Mutational analysis of a nanobody against a DUF1828 domain-containing protein

The surface that the nanobody covered on its target, a DUF1828 domain-containing protein, consisted of a set of strands, neighbouring loops rich in aspartate, and an adjoining helical patch. All structures and binding effects described here were predicted by computation, and none is an experimental result.

Target sequence: MNFSKATITGMNGKQFTEYLTPFKDDVGDNVTFVYDTDIKAYTDDAYCMFELTNAGISDDYQHRIMQKVADKYGCKFSDDELLSNESTALLQAMLAVYAWIKLKEME

Starting nanobody: QVQLQESGGGLVQAGGSLRLSCATSTHTFSRYAMAWFRQAPGKEREFVAVLSSSGGRADYANSVKNRFTISRDNAKNTVYLQMNSLKPEDTAVYYCAAGPGFLELQDPNKVDNWGQGTQVTVSS

Structure prediction before any mutation:
């Protein structure tokens, strides 16, 4: 799956690839994810946890949600990040979290 | 958005130590990655250190490794930069930055939330 790419120039001149997708997160912004060359994986860069916090979800519940989503889509949840070697798996997990937030707001 | 207030800068002799603090205005501090940047006169703002929201991951510019330590105290909504073995080359205005992403925060062009800065001057 190919999306628009951008470069993040980080620590010590390291370059990470940010992918811009046409999908929307829980607040209507375009979903992005990053390839982290240090851990050699795609990551949400902890953005799903940030959005769960802004939605008022308790910390314990956030961790349970994230672990369930990671397990469902074959991602790893570590250090508040979703991680995957497969960008499509990561994106699907992220979209699931954002959809859950939107449904929760409707209650 | 989040408001950031740096403190702890000053004048110090080479080989000395300083600790910078950055207090935040937000009660959601525990979900922000936090970073320190610095800018010397006539130079671009450069990355110094970053700390993940959980505190479990940190990274440092090669020029400050083993001399500087970033840490956070979520109870006080504060991030710190402990600077040891200071050199004249460390002279700069130091800026605190915050954002959700550990990686995104490493690029100054992607940072939306800056503090006002605190001056550190290291005399030889």

Residues are numbered sequentially along each chain, not by an antibody scheme. Each candidate carried mutations in the nanobody's binding loops (CDRs) and was compared with the parent, the best design up to that point.

(1) S54N in CDR2 with D107I in CDR3 gave weaker predicted binding. Asn54 lost the serine's hydrogen bond to target Asp79. Ile107 packed against target Ile8, but the neighbouring binder Gln106 lost its hold on target Gly10 and the Met11 backbone. The new hydrophobic contact apparently did not offset these losses.

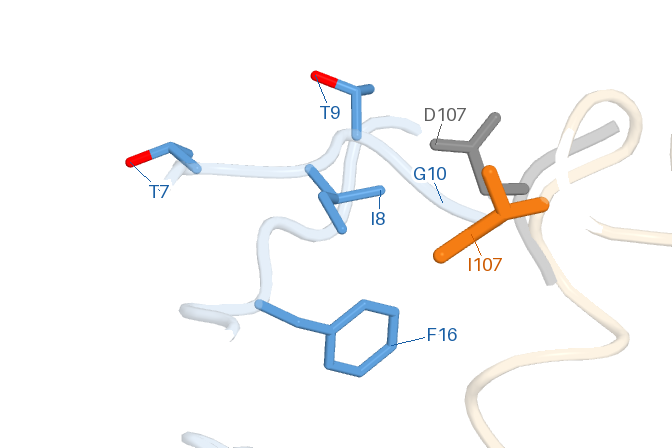
D107I near target Ile8, Thr9 and Gly10, with the old side chain in gray, the new one in orange and target residues in blue. Only one of the repeated predictions is pictured each time, with dashes for its possible hydrogen bonds; a bond that most other predictions lack is treated as absent in the text.

(2) The CDR3 pair E104R and K110R was superior by the score and became the parent. Glu104 had placed a negative charge beside target Asp45. Arg104 kept the backbone hydrogen bond to that residue, formed salt bridges with target Asp45 and Glu18, hydrogen-bonded to Thr32 and packed on Val34. Arg110 retained the lysine's salt bridge to Glu18 but not its contact with Ile8. Turning repulsion into attraction at 104 was the likeliest cause, although neither mutation was tested alone.

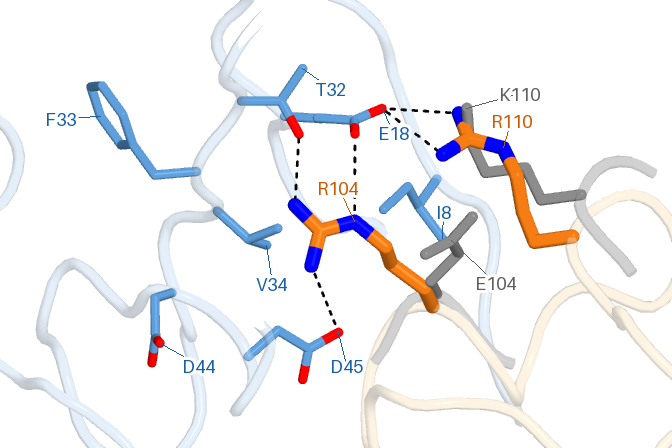
E104R and K110R with target Glu18, Thr32, Val34 and Asp45.

(3) With R104T and R110G, predicted binding was far weaker. Thr104 still hydrogen-bonded to target Asp45, but Gly110 made no stable contact, and all salt bridges from both positions disappeared. The acidic patch probably needed a positive partner.

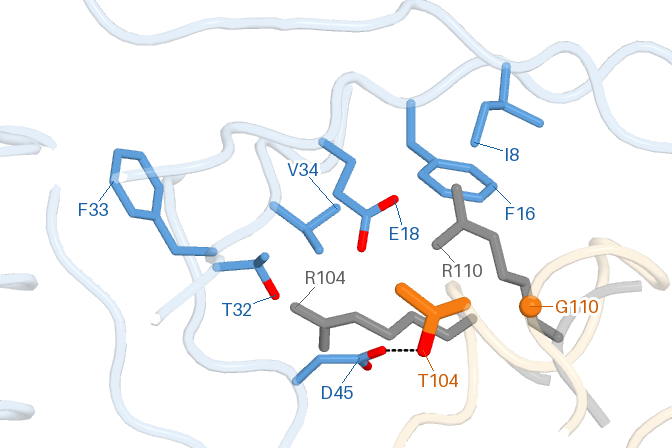
R104T and R110G with target Glu18, Val34 and Asp45.

(4) G101N and L103V, both in CDR3, were predicted to be deleterious together. Asn101 added packing and a hydrogen bond at target Asp45, while Val103 kept the leucine's partners, including target Phe16 and Val34, and added Ile8. Binder Arg104 stopped packing on Asp45, but the contacts offered no clear explanation.

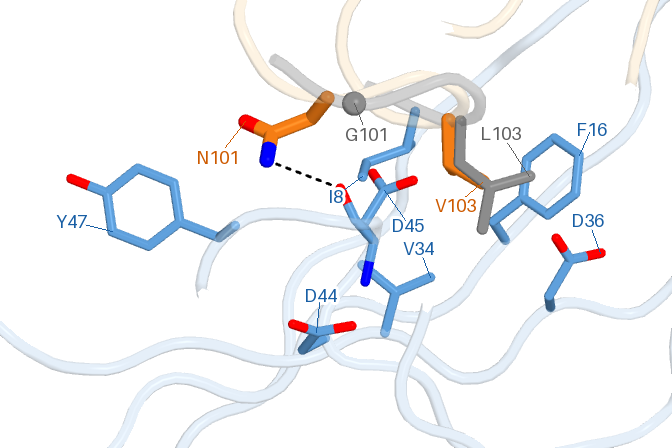
L103V and G101N with target Phe16, Val34 and Asp45.

(5) Combining R57Y in CDR2 with R104D was far inferior by the score. The complex could not be modelled reliably, so the new contacts were unknown. In the parent, Arg57 had paired with target Asp36 and Glu81, and Arg104 with Glu18 and Asp45. Removing both positive charges and introducing a negative one presumably suited this acidic surface poorly.

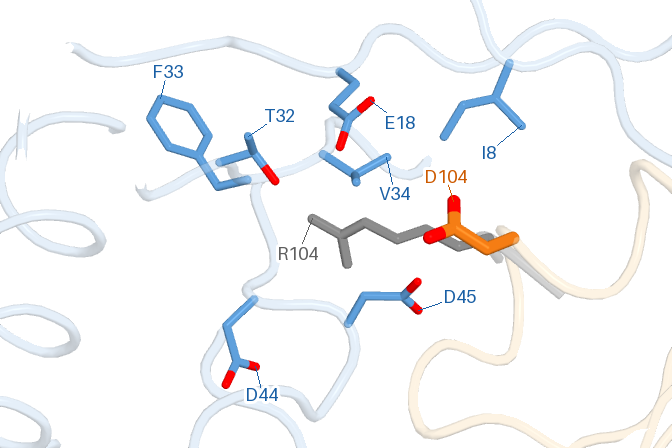
R104D, laid onto the parent's pose, with target Glu18 and Asp45.

(6) Predicted binding was stronger with S54T and the CDR3 mutation P108E, and both were carried forward. Thr54, larger by a methyl group, packed on target Asp80 as well as Asp79, although binder Ser53 lost a hydrogen bond to Asp80. Neither residue at 108 contacted the target steadily. A closer fit at 54 was plausible, but an indirect effect of Glu108 could not be excluded.

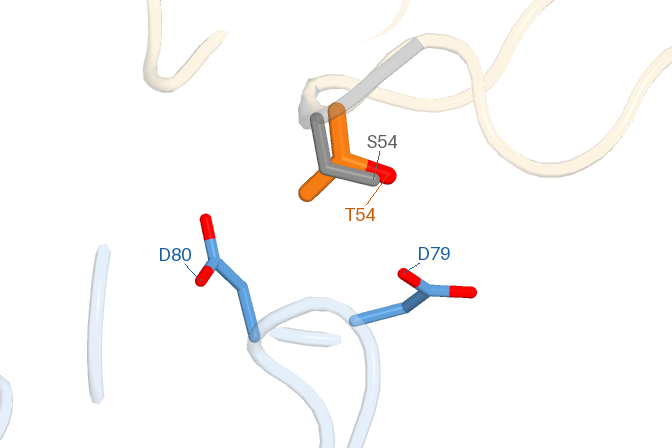
S54T beside target Asp79 and Asp80.

(7) T28A in CDR1 was predicted to be neutral, and the parent was retained. Thr28 had packed on target Thr53 in the helical patch, which alanine only grazed. This contact seemed dispensable.

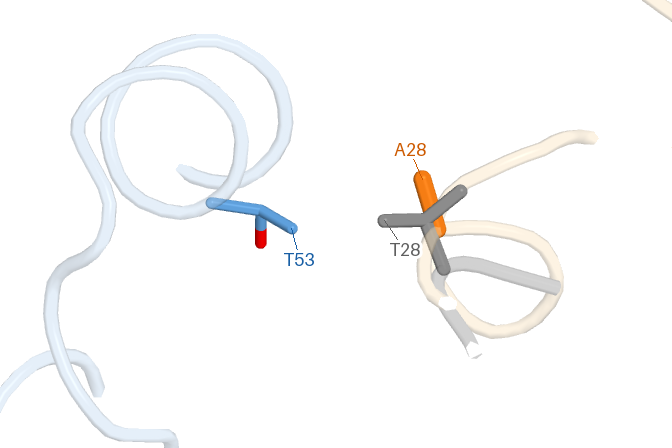
T28A beside target Thr53.

(8) The candidate carrying T54Y and Q106H was inferior by the score. Tyr54 packed on target Asp80 but no longer on Asp79. His106 lost the glutamine's packing on target Gly10 and its hydrogen bond to the Met11 backbone. Binder Asp59 also exchanged its salt bridge with target Lys14 for a hydrogen bond to Asn12. Either ring may have fitted less well than the side chain it replaced.

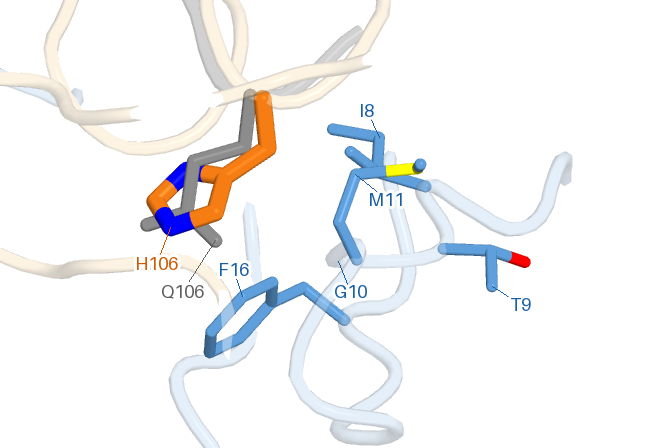
Q106H with target Gly10, Met11 and Phe16.

(9) P100I with G101S, in CDR3, was predicted to be strongly deleterious. Ile100 packed on target Tyr47 and Phe50 as proline had, and Ser101 gained a hydrogen bond to Asp45. However, binder Phe102 and Leu103 both lost their backbone hydrogen bonds to Asp45, despite new contacts further along the loop. The rigid proline and flexible glycine may together have set the turn that aligned these bonds.

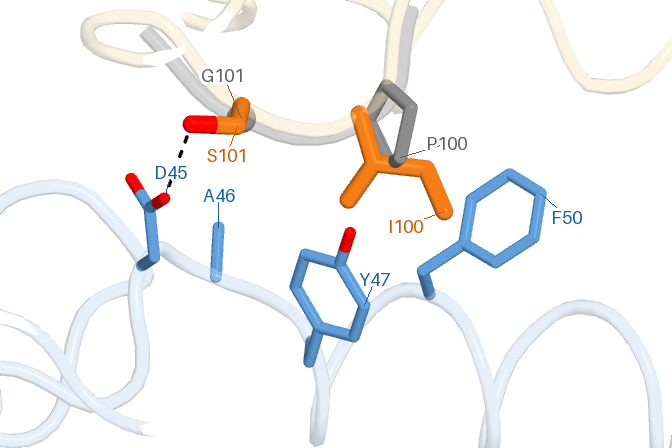
P100I and G101S with target Asp45, Tyr47 and Phe50.

(10) R31T in CDR1 left predicted binding about the same and was not adopted. Arg31 had formed salt bridges with target Asp59 and Asp80, hydrogen-bonded to Thr53 and Gln62, and packed against the helical patch. Threonine kept only the packing on Phe50 and Thr53. The extensive polar network thus seemed to contribute little net benefit.

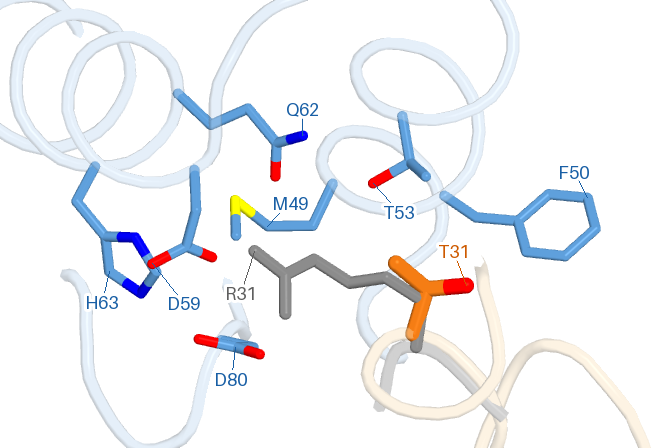
R31T with target Phe50, Thr53, Asp59, Gln62 and Asp80.

(11) T28V together with the CDR2 mutation S53L weakened predicted binding. Val28 lost contact with target Thr53, and Leu53 only brushed target Ala46 and Asp80. Binder Thr54 no longer packed on Asp79, nor did Arg31 bond to Gln62. Since the contact at 28 had seemed dispensable, a bulky hydrophobic residue beside the acidic loop was the more likely cause.

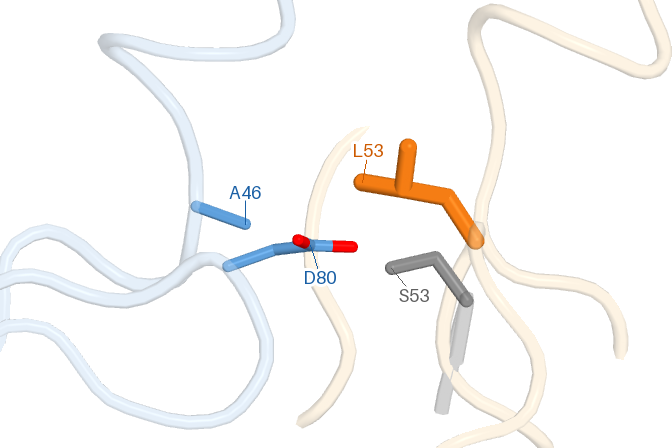
S53L near target Ala46 and Asp80.

(12) Y32I in CDR1 with S53T scored level with the parent, which was kept. Ile32 lacked the tyrosine's packing on target Phe50, and binder Pro100 also lost contact with that ring. Thr53, like serine, lay at the margin of the acidic loop. Packing on Phe50 appeared nonessential in this combination.

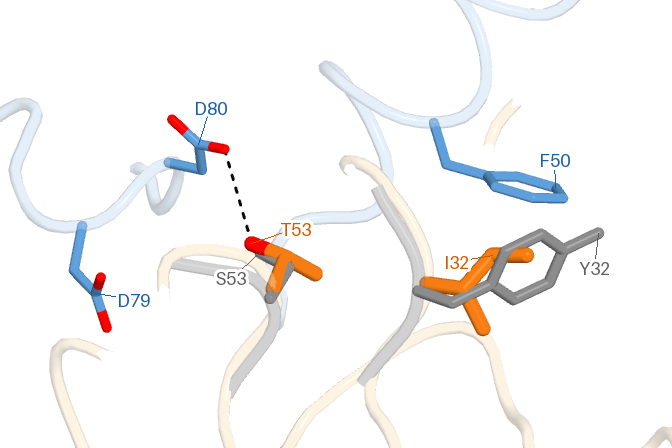
S53T and Y32I with target Phe50, Asp79 and Asp80.

(13) For R31F with R110N, predicted binding was weaker. Phe31 retained only packing on target Thr53, and Asn110 lost the link to target Glu18. The tolerance of threonine at 31 pointed toward the loss at 110, though a poorly accommodated phenylalanine was also possible.

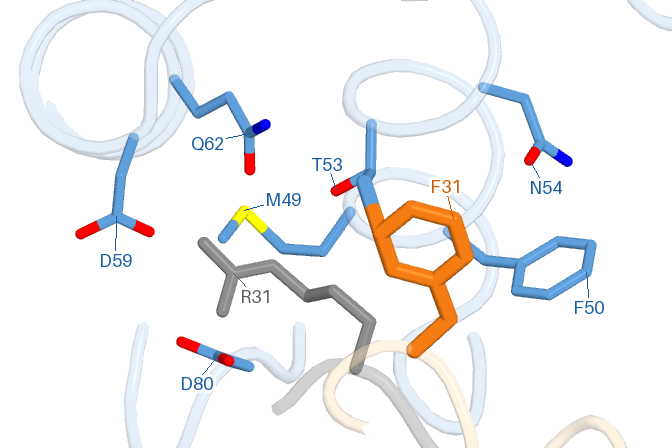
R31F with target Thr53, Asp59, Gln62 and Asp80.

(14) The single CDR3 mutation G99D was predicted to be beneficial and entered the parent. Glycine had made no stable contact, whereas Asp99 hydrogen-bonded to target Tyr47. Framework Phe47 of the binder also gained packing on target Gly10, and binder Asp107 on Ile8. Even on this acidic target, a carboxylate could evidently help where it met a hydrogen-bond donor.

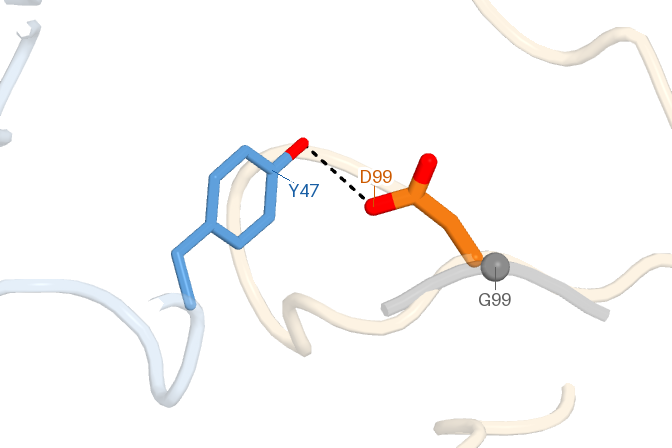
G99D beside target Tyr47.

(15) F102L in CDR3 made no appreciable difference to the score and was not kept. Both residues bound target Asp45 through their backbone, which probably explained why the aromatic ring was replaceable.

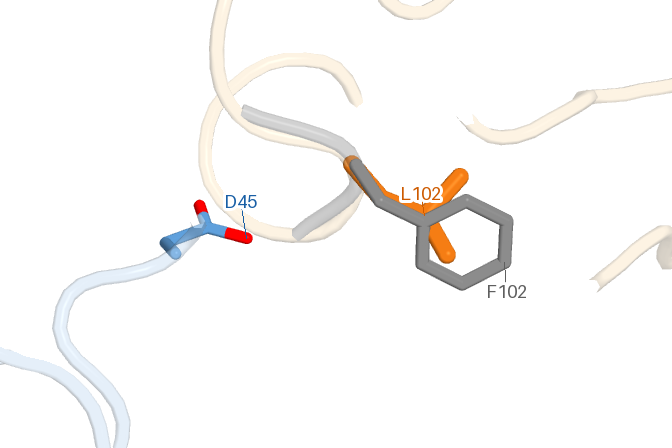
F102L beside target Asp45.

(16) G101Y with D107V made predicted binding much weaker. Tyr101 packed on target Asp45 and Tyr47, which glycine had scarcely touched, and Val107 preserved the packing on Ile8. Elsewhere, binder Phe47 and Asp59 lost packing on target Gly10 and Met11, respectively, and Arg57 traded target Asp38 for Glu81. A large ring in the turn may have shifted the nanobody, although neither mutation was isolated.

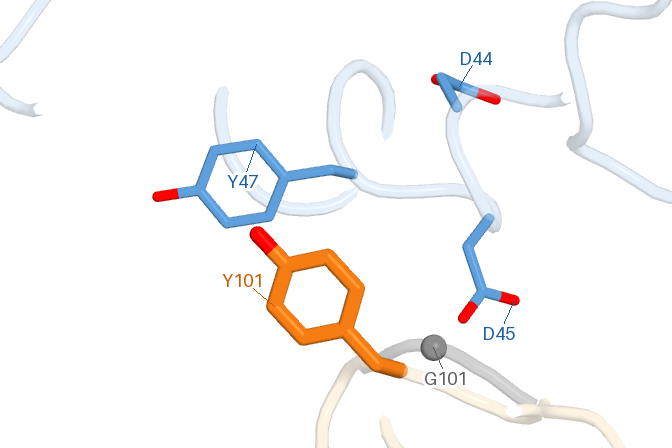
G101Y with target Asp44, Asp45 and Tyr47.

(17) R110H was predicted to be neutral, and arginine was retained. Histidine replaced the salt bridge to target Glu18 with a hydrogen bond, suggesting that a polar link was sufficient here.

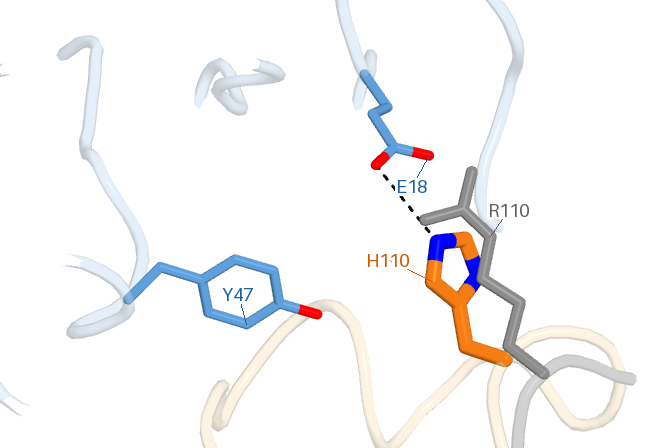
R110H with target Glu18 and Tyr47.

The best design was candidate 14, which carried S54T, G99D, E104R, P108E and K110R. It was far superior to the starting nanobody by the score, and its interface was predicted with confidence.

Final nanobody: QVQLQESGGGLVQAGGSLRLSCATSTHTFSRYAMAWFRQAPGKEREFVAVLSSTGGRADYANSVKNRFTISRDNAKNTVYLQMNSLKPEDTAVYYCAADPGFLRLQDENRVDNWGQGTQVTVSS

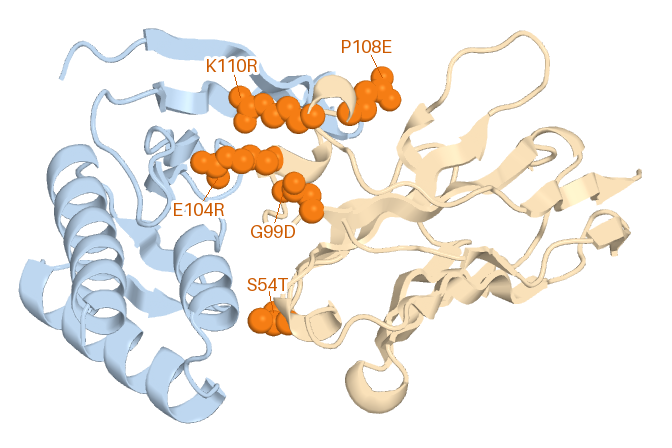
The final complex, with the target in pale blue, the binder in pale orange and side chains that differ from the start as orange spheres.

Overall, the predictions favored an interface centred on CDR3: Arg104 between target Glu18 and Asp45, Leu103 against target Phe16 and Val34, and the backbone of binder residues 102 to 104 bonded to Asp45. They also favored Asp99 facing target Tyr47 and a residue at 110 able to bond with Glu18. Supporting positions, tested only in pairs, were Gln106 along target Gly10 and Met11, the compact Thr54 at the acidic loop, and Arg57 near target Asp36.

Binder positions 28, 31, 32 and 102 tolerated smaller side chains. The predictions argued against an acidic residue at 104, removal of both CDR3 arginines, and bulky residues at 53 or 54. Every candidate that replaced Gly101 was inferior, even as that position gained contacts, so the cautious choice was to preserve the Pro100–Gly101 turn, although each of those candidates carried a second mutation.